Scientist: What surface does the binder cover on this target, the tRNA intron endonuclease catalytic domain-containing protein from Sulfuracidifex?

The target sequence is: MSDHIENVKREEDIFQKLINRKEIRAEDISGINWDRLAVYVDLKQKGKVVCKGYDDSTLIIKDRKIEGKSKAIILVINEAEKISPTKLLDVISRSKSLNLEVLVALVDKYGDITYYNISEARLIR

The starting binder is: SKSEREANELLAQLMEALAKKNGYSSAEELFEAMEKPPDDEEGIKLRKNSKIIVRLVKLFKEELEKQ

Colleague: A largely hydrophobic patch of helices, bordered by loops and charged residues. The binder's first helix lies along target L18, I24, A26 and I29, and its third runs from target Y110 past W34 to F15. No binding has been measured; every structure and outcome here is a computed prediction.

Scientist: In the first round, what does I52→M + Q67→E do to the strength of the complex?

Colleague: The prediction is much weaker binding, so the start remains the incumbent, our best design so far. Binder I52 sits against target W34, L37 and A38, while terminal Q67 only grazes target R21. The variant has no reliable placement. Flexible methionine may fit that hydrophobic spot less well, but the mutations aren't separated.

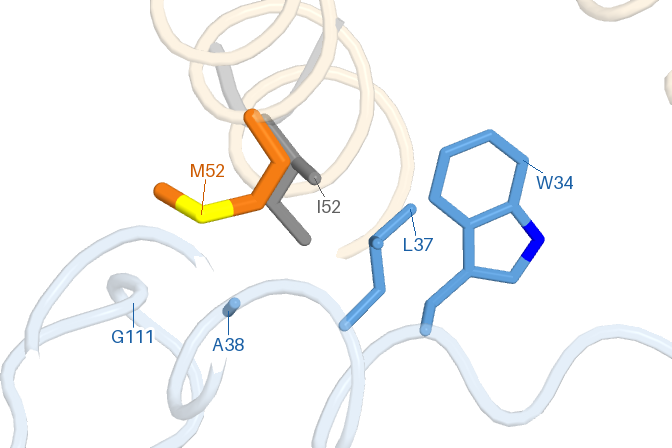
I52→M beside target W34, L37, A38 and G111, with the old side chain gray, the new one orange and target residues blue. In every panel, a dashed line is a polar contact in that particular model; the text follows the consensus of the predictions, so the two can differ.

Scientist: What's the binding verdict on A17→L + N49→K?

Colleague: Favorable: stronger predicted binding, and both carry forward. In the first helix, alanine touches target A26 and I29; leucine also reaches I24 and R25. Position 49, in the third helix, rests on target W34 either way, and binder E63 newly meets target I19. Fuller packing by leucine is a plausible cause, though it isn't tested alone.

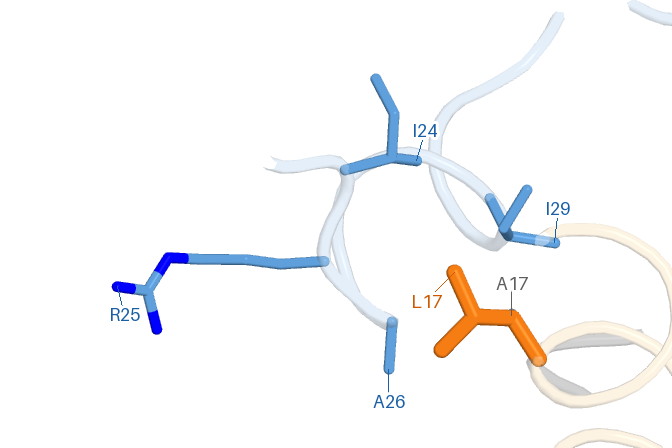
A17→L with target I24, R25, A26 and I29.

Scientist: Is I44→D + K48→Y likely to strengthen binding?

Colleague: No, it probably weakens it, and the incumbent stays. Binder I44 lies against target K109 and Y110, whereas aspartate only brushes K109. Binder K48 forms a salt bridge with target D35 and a hydrogen bond to the D108 backbone. Tyrosine hydrogen-bonds to D35 and adds packing on target W34 and V107, but gives up the charge pairing and backbone bond. Either mutation could be responsible.

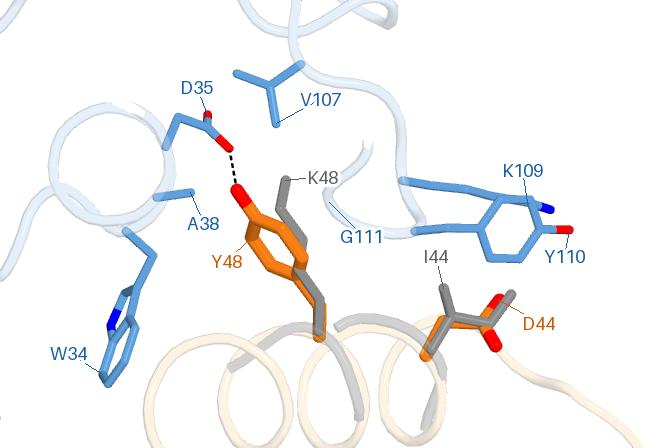
K48→Y and I44→D near target W34, D35, V107, K109 and Y110.

Scientist: What does L10→Y + L14→V + L17→Q + R55→Y do to the complex?

Colleague: It greatly weakens predicted binding and is dropped. Binder L10 covers target L18, binder L14 and L17 meet target I24, and binder R55 bonds with target D42 and Q45. The variant sits differently, with none of the replacements in steady contact. Trimming hydrophobic packing while removing a salt bridge may be too much at once.

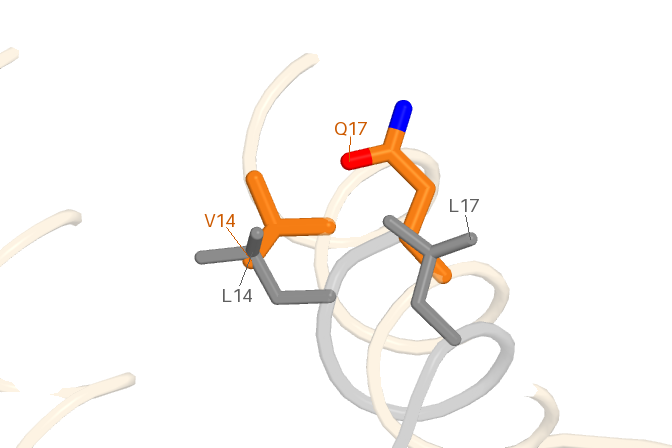
L17→Q and L14→V, with the old binder laid onto the new pose and no target residue close enough to draw.

Scientist: And the verdict on L10→F?

Colleague: Favorable: binding is predicted to strengthen, and this becomes the incumbent. Phenylalanine keeps leucine's contact with target L18 and extends to target R21. The broader ring presumably covers more surface, and as the only mutation it earns the credit.

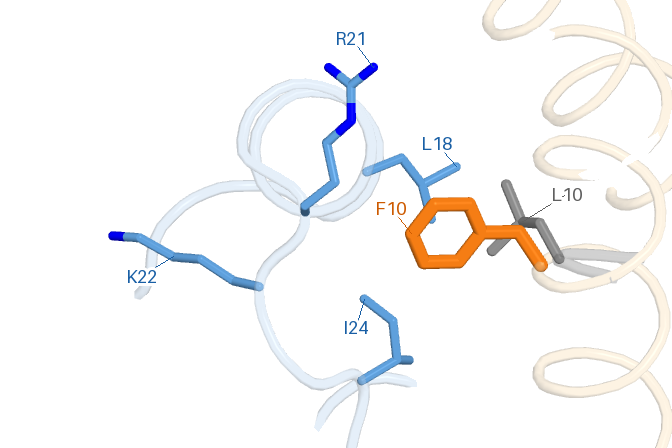
L10→F with target L18, R21, K22 and I24.

Scientist: Is E32→A likely to help binding?

Colleague: No, it's probably neutral, and E32 stays. This position is in the binder's second helix, where neither side chain makes lasting contact with the target.

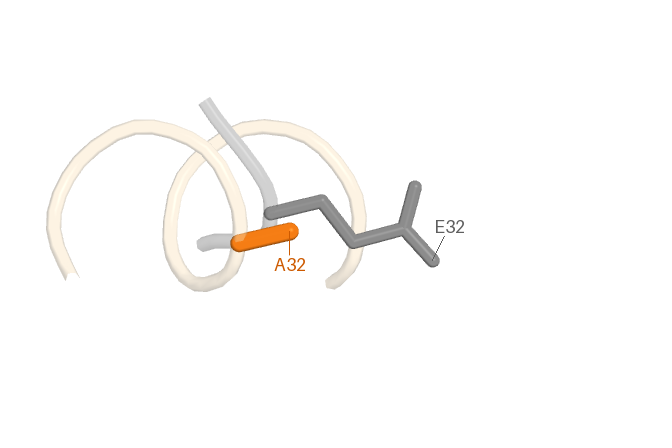
E32→A, with no target residue near enough to draw.

Scientist: What does L11→H + K36→R + F60→V + K66→R do to binding strength?

Colleague: It strengthens it in the prediction, and all four join the incumbent. Only position 60, in the third helix, holds steady target contact: phenylalanine meets target L18 and I19, and valine adds F15. Binder L18 now reaches target W34, and binder L64 reaches target I19. Meanwhile binder K51 loses a salt bridge to target D112, and binder L56 leaves target L37. The smaller valine may let the helix settle differently, but no mutation is isolated.

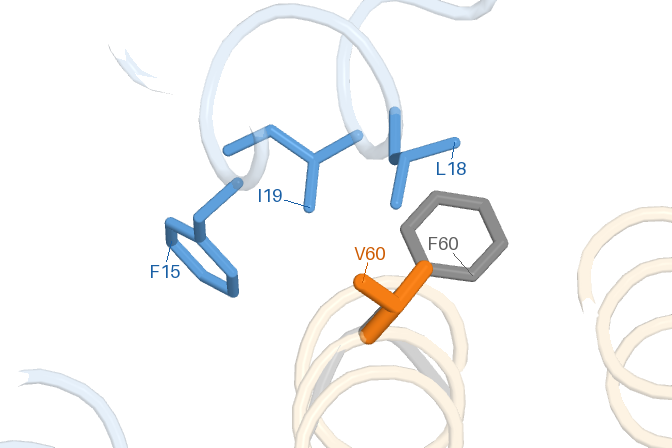
F60→V with target F15, L18 and I19.

Scientist: What's the verdict on K21→P?

Colleague: Indifferent: no real predicted change, so lysine stays. Binder K21 leans on target I29 and S30. Proline loses that, and binder L18 slips off target W34. Proline also tends to disrupt helices, so the contacts don't explain this tolerance.

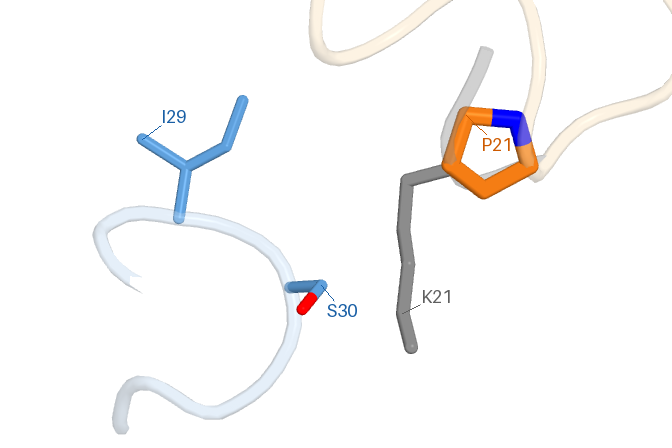
K21→P with target I29 and S30.

Scientist: Is K49→Q likely to strengthen binding?

Colleague: No, probably neutral, and it isn't kept. Glutamine rests against target W34 just as lysine does, suggesting that the charge matters little here.

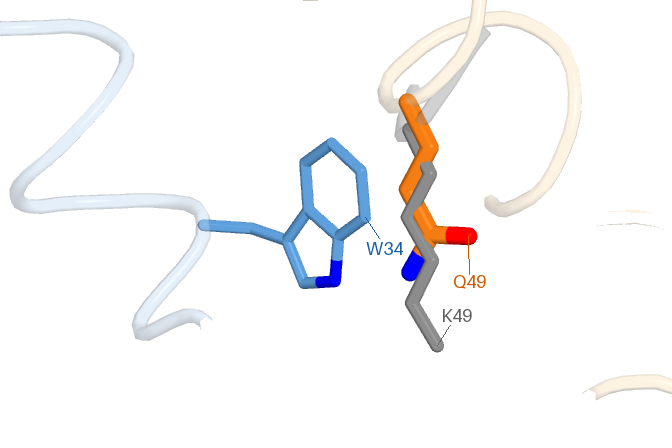
K49→Q beside target W34.

Scientist: What does L14→D do to the complex?

Colleague: It sharply weakens predicted binding, leaving the incumbent in place. Binder L14 lightly touches target I14, L18, I24 and I29; with aspartate, no dependable binding arrangement emerges. Burying a charge among those hydrophobic residues is probably costly, however light the original contact.

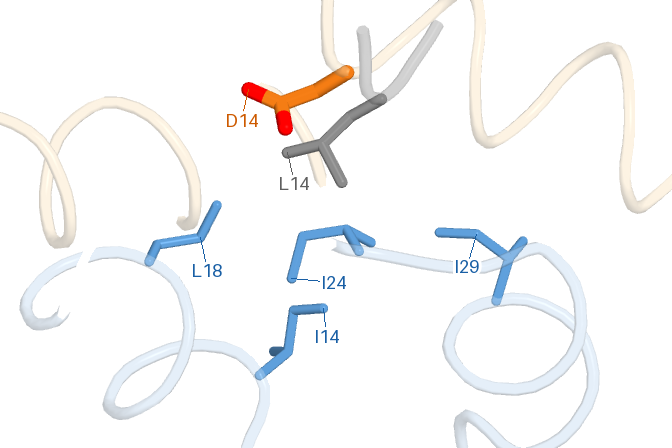
L14→D laid onto the earlier design's pose, with target I14, L18, I24 and I29.

Scientist: What's the verdict on K21→H + V60→M?

Colleague: Unfavorable: weaker predicted binding, so neither is kept. Histidine preserves the contacts with target I29 and S30. Methionine holds target L18 and I19 but misses F15, as phenylalanine did. Binder R55, which in the incumbent bonds to target D112 and the G111 backbone, loses both, while binder K51 takes up D112. Position 60 may prefer a compact residue, though histidine could contribute.

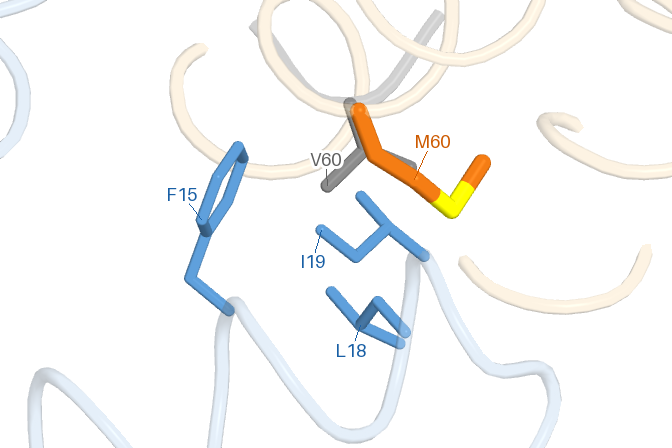
V60→M with target F15, L18 and I19.

Scientist: Is E63→D + L64→A likely to improve binding?

Colleague: No, it probably weakens it, and both are discarded. Late in the third helix, binder E63 lies against target F15 and I19, and L64 against I19. Aspartate makes no steady contact, and alanine only skims target R21. Binder L56 and L59 also lose target F15. The shorter side chains appear to leave this hydrophobic patch less well covered.

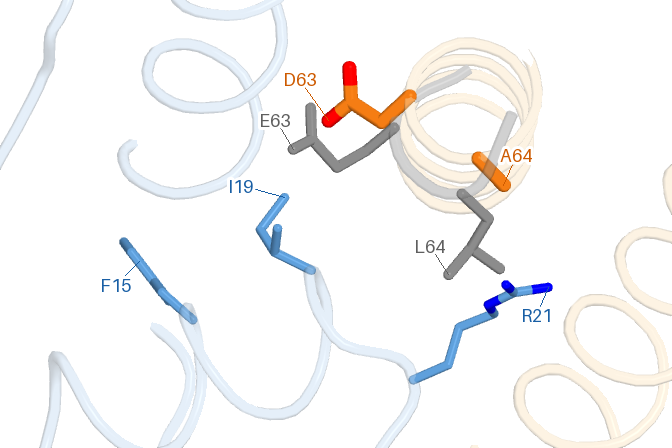
E63→D and L64→A with target F15, I19 and R21.

Scientist: What does K48→E do to binding strength?

Colleague: The predicted loss is large, and lysine stays. Besides bonding to target D35 and the D108 backbone, binder K48 lies along target K109, Y110 and G111. With glutamate, the binder can't be placed with confidence. Its negative charge would likely repel D35, and it can't donate the backbone hydrogen bond. The earlier tyrosine could still bond to D35, which may explain that round's smaller loss.

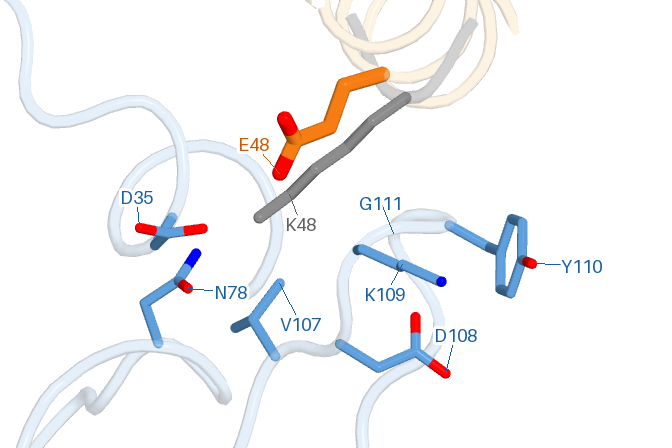
K48→E with target D35, N78 and V107 through G111.

Scientist: What's the verdict on I44→W?

Colleague: Indifferent: predicted binding hardly changes, and isoleucine stays. Tryptophan keeps target Y110 but lets go of K109. Binder K48 also loses target Y110, and binder L18 loses target W34. Extra bulk seems to buy nothing at this edge.

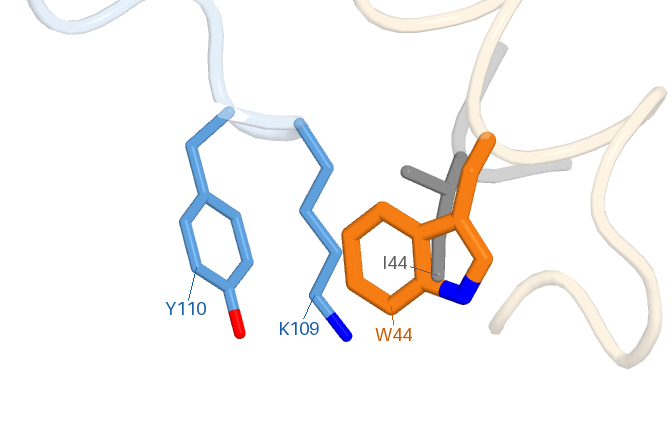
I44→W with target K109 and Y110.

Scientist: Is I52→K likely to strengthen binding?

Colleague: No, it probably weakens it severely, so the incumbent stands. Isoleucine nestles against target W34, L37 and A38, while the lysine variant finds no convincing position. Burying a charge is likely part of the cost. Given the earlier methionine variant, a compact, branched shape may matter too.

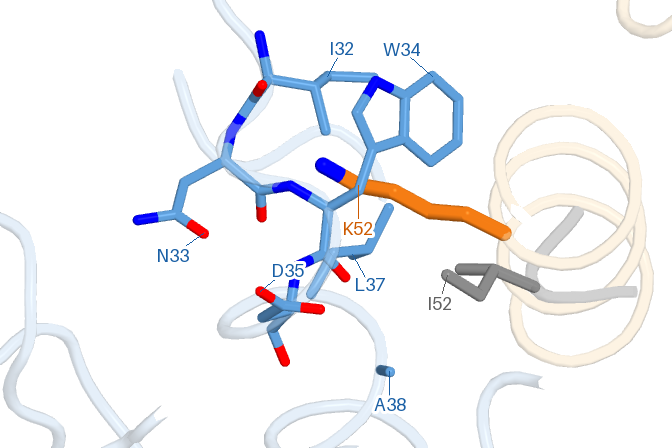
I52→K laid onto the earlier design's pose, with target residues including W34, D35, L37 and A38.

Scientist: What does L14→P + L18→K + R55→L + L59→R do to the complex?

Colleague: Predicted binding falls steeply, and none is kept. Binder L14 borders the hydrophobic patch, binder L18 meets target W34, binder R55 pairs with target D112, and binder L59 lies on target F15, V41, K44 and Q45. The variant has no trustworthy pose. A mid-helix proline, new charges on hydrophobic surfaces and a lost salt bridge could each contribute.

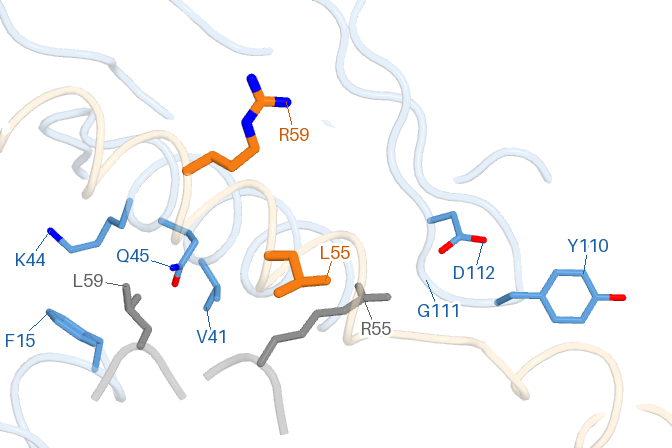
L59→R and R55→L laid onto the earlier design's pose, with target residues including F15, V41, K44 and D112.

Scientist: And the verdict on L14→F?

Colleague: Unfavorable: weaker predicted binding, so leucine stays. Phenylalanine presses on target I29 and I32, replacing leucine's light contacts, and binder K51 gains a salt bridge to target D112. Those gains don't explain the loss; perhaps the ring is too bulky for the space.

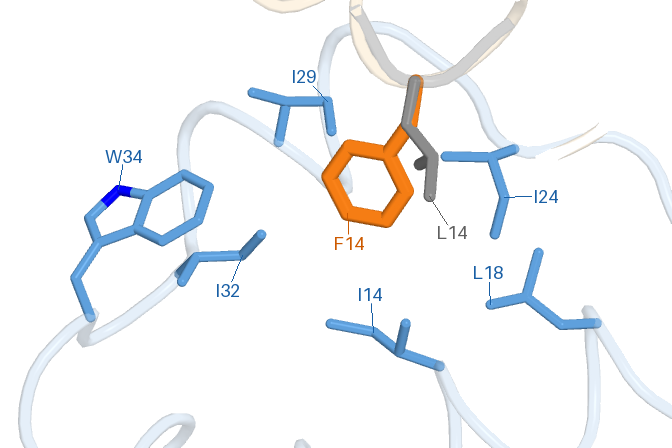
L14→F with target I14, L18, I24, I29, I32 and W34.

Scientist: Which design is best overall?

Colleague: The incumbent from the seventh round, predicted to bind far better than the start. It carries L10→F + L11→H + A17→L + K36→R + N49→K + F60→V + K66→R.

Its sequence is: SKSEREANEFHAQLMELLAKKNGYSSAEELFEAMERPPDDEEGIKLRKKSKIIVRLVKLVKEELERQ

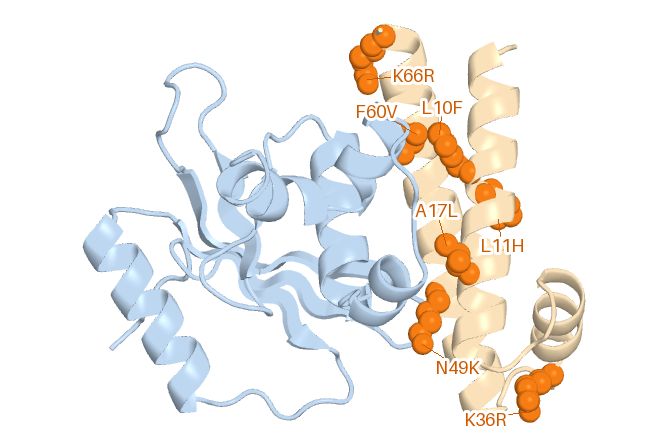
The whole final complex, with the target pale blue, the binder pale orange and side chains that differ from the start as orange spheres.

Scientist: So what does this target want from a binder?

Colleague: The predictions favor well-fitted hydrophobic side chains on two helices. On the binder's first, that means phenylalanine at 10 over target L18, and leucines at 14 and 17 near target I24 and I29. On the third, it means isoleucine at 52 against target W34, L37 and A38, with L56, L59 and V60 around target F15, and side chains at 63 and 64 long enough to reach target I19. Support for 17, 59, 60, 63 and 64 comes from combined mutations, and for 56 from contacts alone.

At the polar border, they favor lysine at 48 facing target D35, and the best design pairs its R55 with target D112. Binder positions 21, 32, 44 and 49 each tolerate a substitution without predicted gain. The things to avoid are aspartate or extra bulk at 14, a positive charge at 52 and a negative charge at 48.